Researcher: The target is phosphopantetheine adenylyltransferase from Vibrio vulnificus.

Target sequence: MSKKALSRVVYPGTFDPITNGHLDLIERAAKMFDEVIIAVAASPSKNTMFTLEERVDFARQVTRHLDNVTAQGFSGLMVDFARAVDANVLIRGLRTTVDFEYEFGLTNMYRRLLPGLESVFLTPSEEHAFISSTIVREVAIHGGDVTQFVPTVVAEALHQKKKV

Starting minibinder: PLDRLIINFEDEDGRPSYLPVELYRDPETGEVRARPDAEGLPPDFLRRALEFLRDILERWNRRDR

The predicted pose of the binder on its target:
């Protein structure tokens, strides 16, 4: 197995928006791998709060201190994106033992679609274990303060949304 | 522990295996090291997973300084 083929990883998600939990995983992945690609899913069947372009821009802004991290939007299957960028490692977050069984099932499906795609699972720090984009959006919609859950640029963007 | 990860590769027969790993900082040297839970795993998977883990540790320690 080529060392370079296993040194470029994809971290896929909708990132609507990217949170401090995502950033924690990205920063850890950036220490482990030569290149980390944040793959922002267009998710056209979802009613996203932020556009694809906004979500990609957030990811780029909040990771510009990491010289081996990039972000790209994609549509369609995540495995097709991974093939297109020549990445054979997928990063996934795990929060609980229940997540573990579900994620293993997904990994088996992905591997059948792209043979040679391998997975690394990262558990969130205890500090970030409860943060999700869904919770962040819900708190923000009801006027709650999200500054502890998301990077500053995201918190400012969420604040501007509720002014409208 | 400094970090925790699970490496998921297939062996040569197409059977998936999982290597749980704890990362910790060596208190004497300051380097990041690994404590893999390797008992009972298929040899081909374990060889590939440990090589992959070695590369992760090398990258992390390089990036620390």
């Amino acid at each position: 197995m080529s060392k370079k083929a296993l040194s470029r990883v994809v971290y896929p998600g909708t990132f609507d928006p990217i949170t401090n939990g995502h950033l924690d995983l990205i920063e850890r992945a950036a220490k482990m791998f030569d290149e980390v690609i944040i793959a922002v899913a267009a998710s056209p069947s979802k009613n996203t709060m932020f556009t694809l372009e906004e979500r990609v821009d957030f990811a780029r802004q909040v990771t510009r201190h990491l010289d081996n991290v990039t972000a790209q939007g994609f549509s369609g299957l995540m495995v097709d994106f991974a093939r297109a960028v020549d990445a054979n490692v997928l990063i996934r977050g795990l929060r609980t033992t229940v997540d573990f069984e579900y994620e293993f099932g997904l990994t088996n499906m992905y591997r059948r679609l792209l043979p040679g795609l391998e997975s690394v699972f990262l558990t969130p720090s205890e500090e970030h274990a409860f943060i999700s984009s869904t919770i962040v959006r819900e708190v923000a919609i009801h006027g709650g303060d999200v500054t502890q859950f998301v990077p500053t640029v995201v918190a400012e963007a969420l604040h501007q949304k509720k002014k409208v | 522990p400094l970090d925790r990860l699970i490496i998921n590769f297939e062996d040569e027969d197409g059977r998936p295996s999982y290597l749980p790993v704890e990362l910790y900082r060596d208190p004497e040297t300051g380097e990041v090291r690994a404590r893999p839970d390797a008992e009972g795993l298929p040899p081909d998977f374990l060889r590939r997973a440990l090589e992959f883990l070695r590369d992760i540790l090398e990258r992390w320690n390089r990036r620390d300084r």

Modeller: Every structure and outcome here is computed, not measured.

Researcher: What do the binder mutations Asp3→Ala and Glu51→Ala do?

Modeller: Asp3, on the first strand, forms a salt bridge with target Arg28, while Glu51, on the helix, has no lasting contact. The calculation favors this variant, making it the best design so far. Ala3 only grazes target Arg28 and Met32, and Ala51 makes no lasting contact. The salt bridge appears dispensable, but the contacts don't explain the gain.

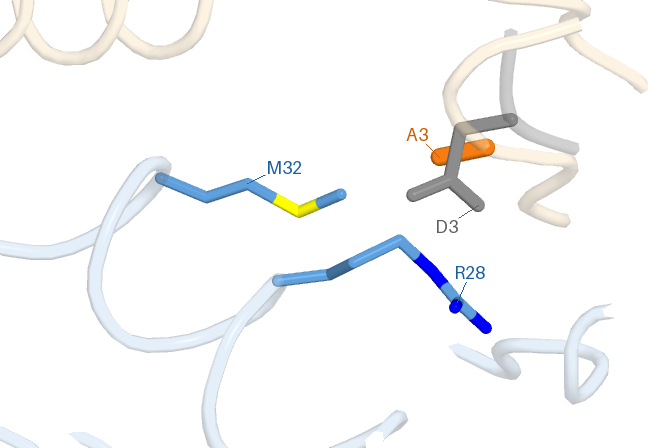
Asp3→Ala near target Arg28 and Met32, with the old side chain gray, the new one orange and target residues blue. Here and below, any dashes link polar atoms that lie close in one sampled model; a bond that most other predictions lack is treated as absent in the text.

Researcher: What about Leu23→Lys with Ala51→Val?

Modeller: Leu23, on the second strand, brushes target Met32, and Ala51 sits clear of the target. This pair is strongly disfavored. No reliable binding pose emerges, so any reason is tentative: lysine may put charge where the binder needs a nonpolar group.

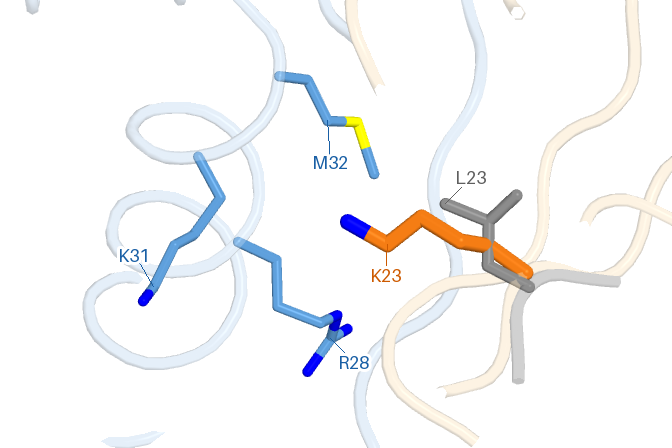
Leu23→Lys laid onto the earlier design's pose, with target Arg28, Lys31 and Met32.

Researcher: And Asn8→Ser with Trp60→Tyr?

Modeller: Asn8, on the first strand, hydrogen-bonds to target Arg111, pairs backbones with Ser119 and touches Phe121. Trp60, on the helix, rests against target Lys31 and Met32. The calculation disfavors the variant. Ser8 keeps the hydrogen bonds but trades the Phe121 contact for Ser119, and Tyr60 keeps the same partners. Either smaller side chain may cover the surface less well.

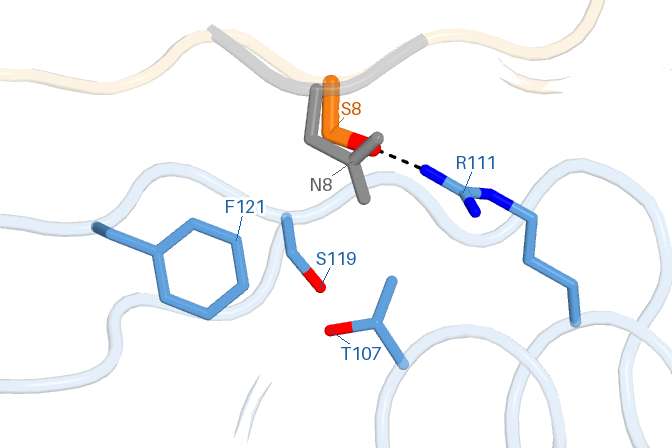
Asn8→Ser with target Thr107, Arg111, Ser119 and Phe121.

Researcher: How do Phe9→Met and Tyr18→Ile fare?

Modeller: Phe9, on the first strand, lies against target Glu118, and Tyr18, on the second, against target Phe104. The pair is favored by the calculation and carried forward. Met9 still meets Glu118, while Ile18 reaches both Phe100 and Phe104. A branched hydrocarbon may suit those rings, though either mutation could be responsible.

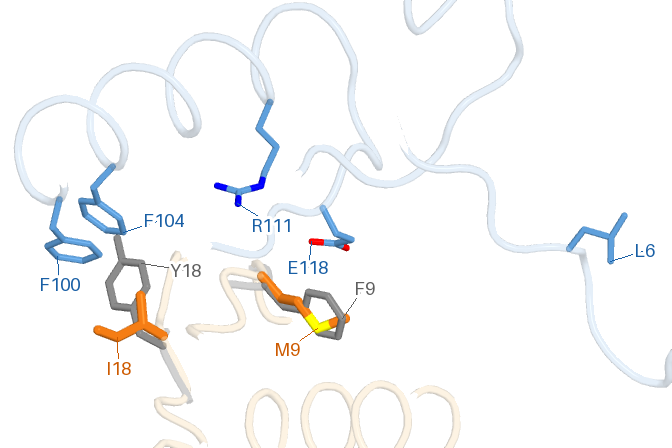
Phe9→Met and Tyr18→Ile with target Leu6, Phe100, Phe104, Arg111 and Glu118.

Researcher: What happens with Ser17→His and Arg59→Asn?

Modeller: Ser17 has no lasting target contact. Arg59, on the helix, forms a salt bridge with target Asp34, hydrogen-bonds to Ser7 and the Met32 backbone, and touches Phe33. The calculation favors this variant, which becomes the best design so far. His17 stays off the target, Asn59 retains only the Met32 contacts, and binder Arg63 gains a salt bridge to target Asp67. Perhaps a shorter side chain lets the helix settle differently.

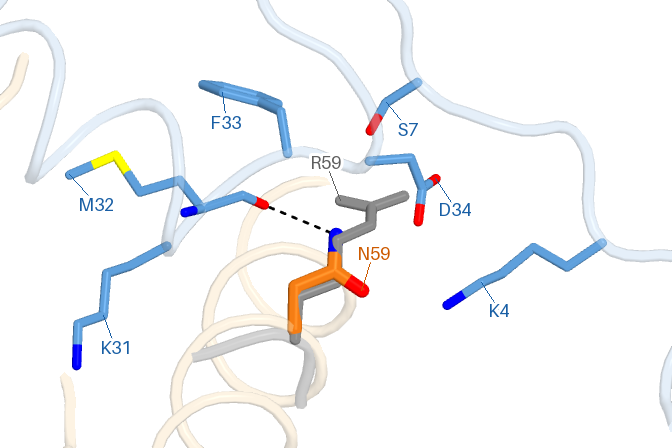
Arg59→Asn with target Lys4, Ser7, Lys31, Met32, Phe33 and Asp34.

Researcher: What of Ile6→Val and Pro16→Lys?

Modeller: Ile6 lies against target Phe100 and Phe121, pairing backbones with the latter. Pro16 touches target Phe104 and Asn108. Together the mutations are disfavored. Val6 loses Phe100, while Lys16 loses Phe104 and brings positive charge near target Arg111. Reduced aromatic contact and repulsion are both plausible costs.

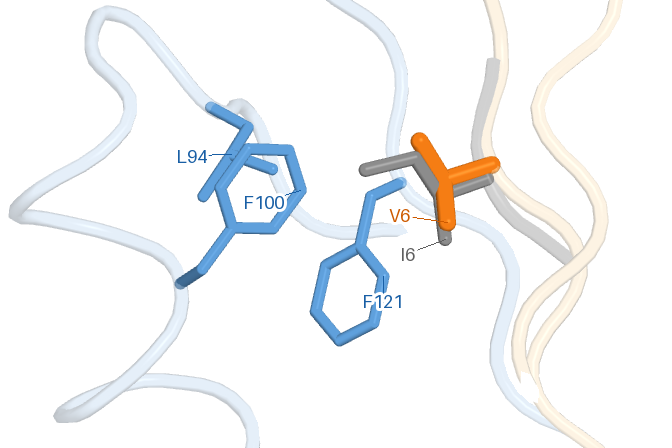
Ile6→Val with target Leu94, Phe100 and Phe121.

Researcher: Suppose we take Asn8→Asp and Phe52→Ile?

Modeller: Asn8 now hydrogen-bonds to target Thr107 and Arg111 and touches Phe104 and Ser119. Phe52, on the helix, covers target Phe33, Val89 and Val120. The calculation disfavors the combination. Asp8 forms a salt bridge with Arg111 but loses Thr107 and Phe104, and Ile52 touches only target Leu6. The new charge pair probably cannot repay those losses.

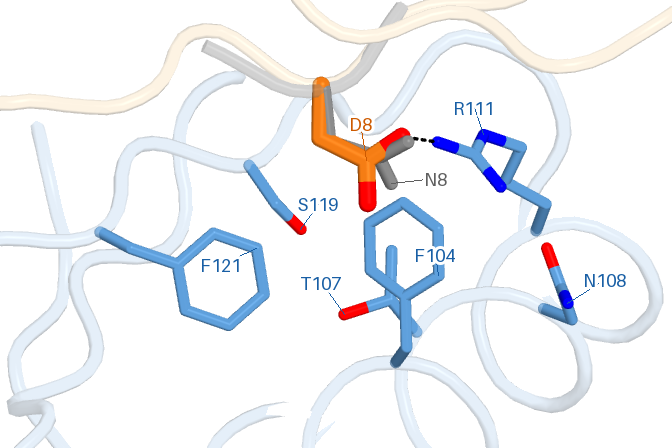
Asn8→Asp with target Phe104, Thr107, Asn108, Arg111, Ser119 and Phe121.

Researcher: And Leu2→His with Trp60→Arg?

Modeller: Leu2's backbone hydrogen-bonds to target Arg28, and Trp60 now spans target Arg28, Lys31 and Met32. This variant is heavily disfavored. His2 loses its contact, and Arg60 keeps only Lys31, placing like charges together. Binder Arg4 also loses its backbone pairing with target Thr123. Arginine probably suits this positive patch poorly, whereas tryptophan can lie along the side chains' hydrocarbon stems.

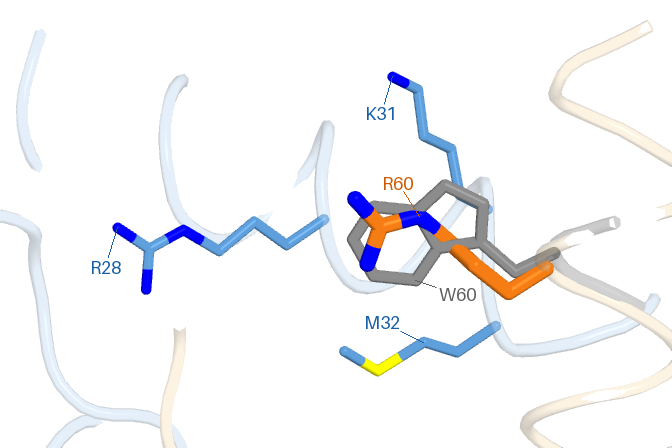
Trp60→Arg with target Arg28, Lys31 and Met32.

Researcher: What about Arg4→Phe with Trp60→Tyr?

Modeller: Arg4 pairs backbones with target Thr123, and Trp60 covers that same patch. The calculation disfavors the pair. Phe4 keeps the pairing and adds contact with Thr123, but Tyr60 misses target Arg28, as does binder Leu2. Both variants with Tyr60 are disfavored, suggesting that the larger ring matters, though neither isolates it.

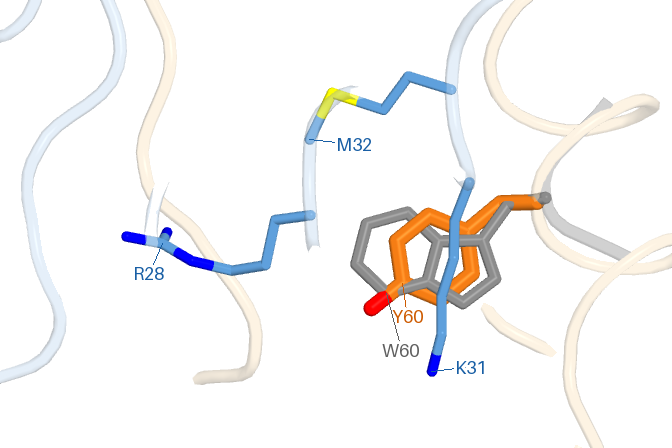
Trp60→Tyr with target Arg28, Lys31 and Met32.

Researcher: How about Leu2→Met and Ile6→Leu?

Modeller: Leu2 has its backbone bond to target Arg28, and Ile6 meets target Phe100 and Phe121. The calculation is essentially indifferent, so neither mutation is kept. Met2 only skims Arg28, while Leu6 preserves both ring contacts and the backbone pairing. Leucine seems an adequate substitute there.

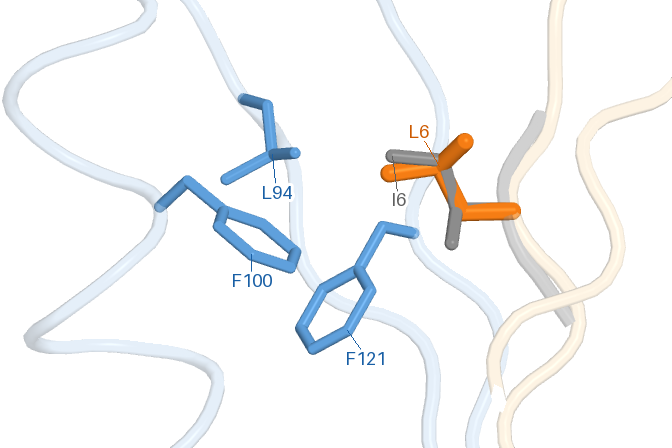
Ile6→Leu with target Leu94, Phe100 and Phe121.

Researcher: What do Glu10→Ala and Ile56→Gly do?

Modeller: Glu10 forms a salt bridge with target Arg111, and Ile56, on the helix, nestles against target Met32 and Phe33. The variant is disfavored. Both replacements make only glancing contacts. The salt bridge is gone, and glycine probably leaves a nonpolar gap while making the helix less stable.

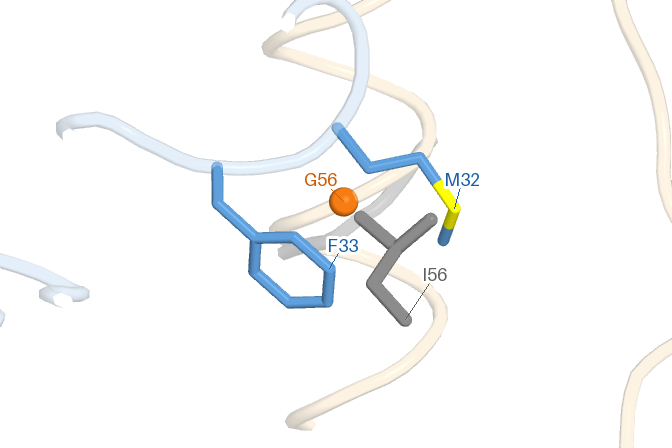
Ile56→Gly with target Met32 and Phe33.

Researcher: And Leu23→Val with Arg48→Met?

Modeller: Leu23 brushes target Met32, and Arg48, on the helix, forms a salt bridge with target Glu118. The calculation disfavors these mutations. Neither new residue holds a target contact, and binder Leu2 and Trp60 lose target Arg28. The missing charge pair may matter, as may a smaller residue at 23.

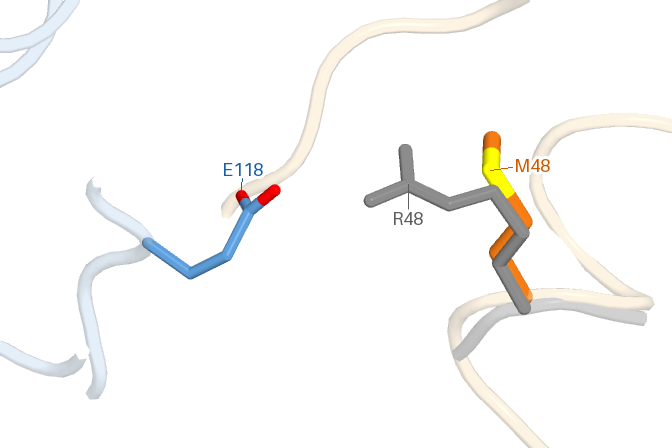
Arg48→Met with target Glu118.

Researcher: What happens with Leu5→Asp and Phe52→Lys?

Modeller: Leu5 touches target Val120, which Phe52 also covers along with Phe33 and Val89. This variant is strongly disfavored by the calculation. Asp5 forms a salt bridge with target Arg28, and Lys52 with target Glu118, but the Arg48 bridge and Arg4 backbone pairing disappear. Both charges abandon the nonpolar patch, and that is the likely cost.

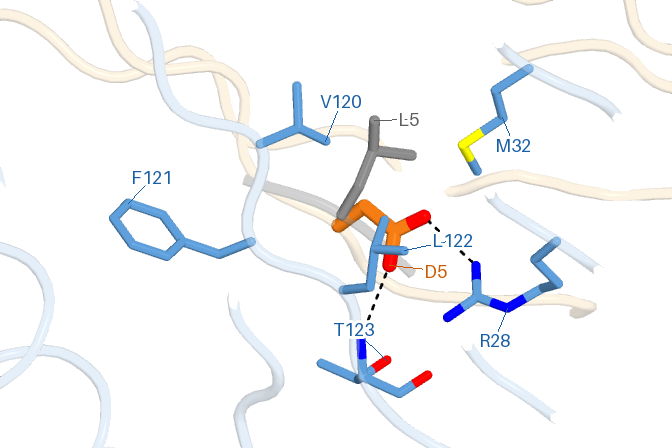
Leu5→Asp with target Arg28, Met32, Val120, Phe121, Leu122 and Thr123.

Researcher: What of Leu23→Pro and Arg48→Tyr?

Modeller: Leu23 lies at the fringe near target Met32, and Arg48 pairs with target Glu118. The calculation disfavors this by a wide margin. Pro23 has no lasting contact, Tyr48 merely grazes target Met1, and binder Phe52 loses target Phe33. Besides the lost salt bridge, proline lacks a backbone NH and may disrupt the binder's sheet.

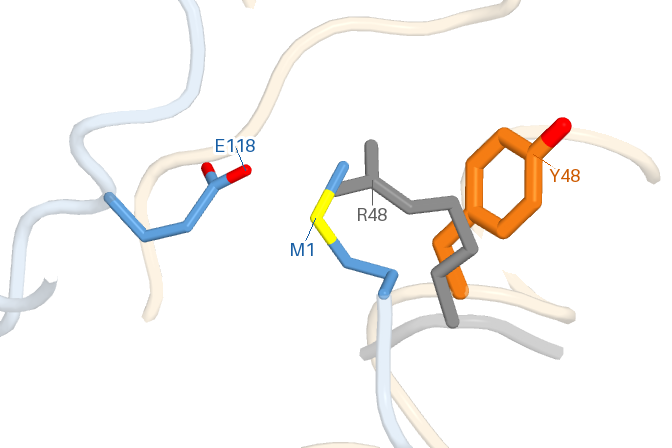
Arg48→Tyr with target Met1 and Glu118.

Researcher: How do Ile6→Lys and Leu23→Ile fare?

Modeller: Ile6 meets target Phe100 and Phe121, and Leu23 skims target Met32. The variant is neither favored nor disfavored, and is not adopted. Both replacements keep those contacts. Lysine's long hydrocarbon stem can apparently lie against the rings, and isoleucine preserves the nonpolar bulk at 23.

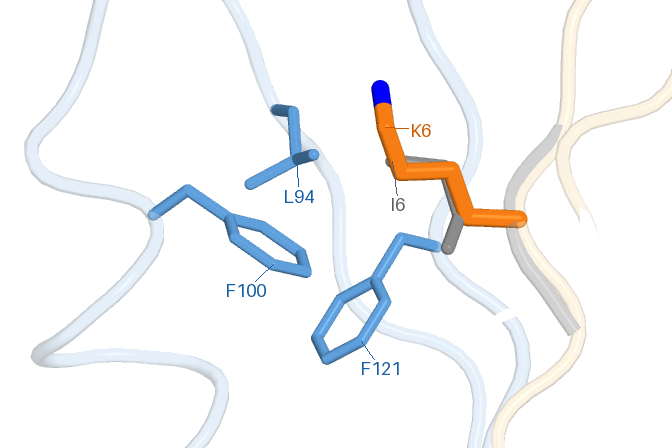
Ile6→Lys with target Leu94, Phe100 and Phe121.

Researcher: And Ile18→Gly with Thr29→Ser?

Modeller: Ile18 touches target Phe100 and Phe104, while Thr29 sits in a loop without target contact. The calculation shows little preference, so the best design so far stands. Gly18 just brushes Phe104, and Ser29 stays clear. This suggests that Ile18's ring contacts contribute little, and may not explain the earlier gain.

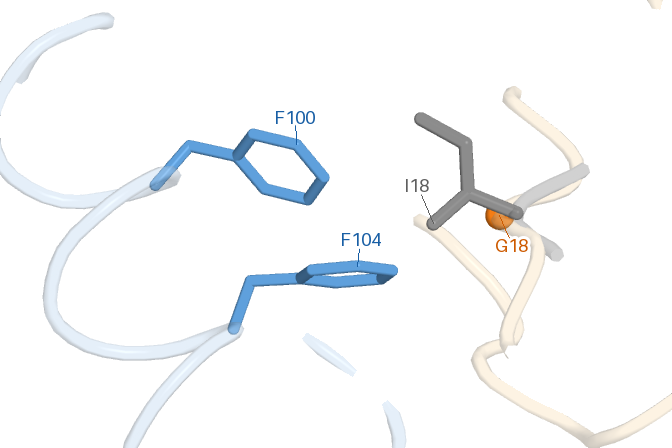
Ile18→Gly with target Phe100 and Phe104.

Researcher: What about Glu10→Ser and Asn59→Ser?

Modeller: Glu10 has its salt bridge to target Arg111, and Asn59 hydrogen-bonds to the target's Met32 backbone. The outcome is about level, and neither is carried forward. Ser10 loses the bridge, while Ser59 bonds to the backbones of both Lys31 and Met32. Either the bridge matters little or Ser59 compensates.

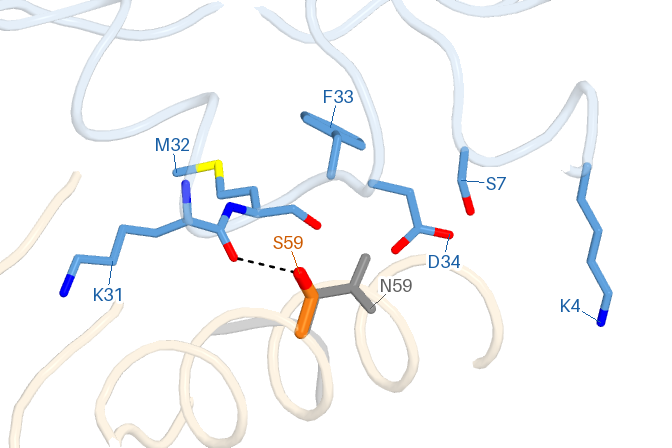
Asn59→Ser with target Lys4, Ser7, Lys31, Met32, Phe33 and Asp34.

Researcher: And Glu10→Gln with Ile56→Phe?

Modeller: Glu10 pairs with target Arg111, and Ile56 fits against target Met32 and Phe33. The calculation strongly disfavors the variant. Gln10 touches Arg111 without a salt bridge. Phe56 additionally reaches target Val120, but binder Asn8 loses target Phe104 and Pro16 loses Asn108. Since the Ser10 variant tolerates losing the bridge, I suspect the bulky ring shifts the binder.

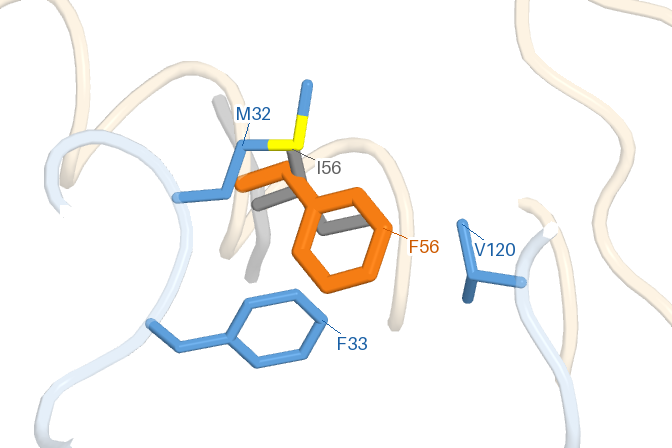
Ile56→Phe with target Met32, Phe33 and Val120.

Researcher: Which design is best overall?

Modeller: The one carrying Asp3→Ala, Phe9→Met, Ser17→His, Tyr18→Ile, Glu51→Ala and Arg59→Asn. The calculation strongly favors it over the start, and its predicted interface is confident.

Final sequence: PLARLIINMEDEDGRPHILPVELYRDPETGEVRARPDAEGLPPDFLRRALAFLRDILENWNRRDR

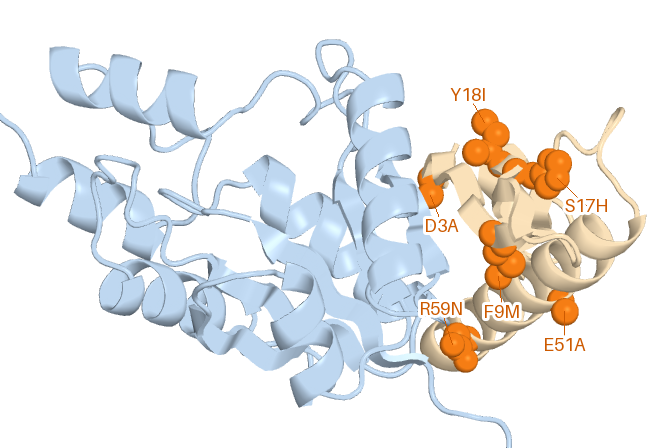
The final complex, with the target pale blue, the binder pale orange and side chains that differ from the start as orange spheres.

Researcher: What does this target want from a binder?

Modeller: The mutations come in pairs, so individual roles are inferred. The predictions favor a strand whose backbone at 4, 6 and 8 pairs with target Thr123, Phe121 and Ser119. Position 6 wants enough reach for target Phe100 and Phe121, which isoleucine, leucine or lysine supplies. Asparagine suits position 8, beside target Thr107 and Arg111.

They also favor nonpolar cover for target Met32, Phe33, Val89 and Val120, supplied by Leu5, Phe52 and a medium-sized Ile56. Trp60 spans target Arg28, Lys31 and Met32, Arg48 pairs with target Glu118, and leucine or isoleucine suits 23. Positions 10 and 18 look more forgiving, and a small polar residue serves at 59.

The predictions argue against trading nonpolar contact for salt bridges, placing positive charge beside target Lys31 or Arg111, putting glycine or phenylalanine at 56, and putting proline or lysine at 23.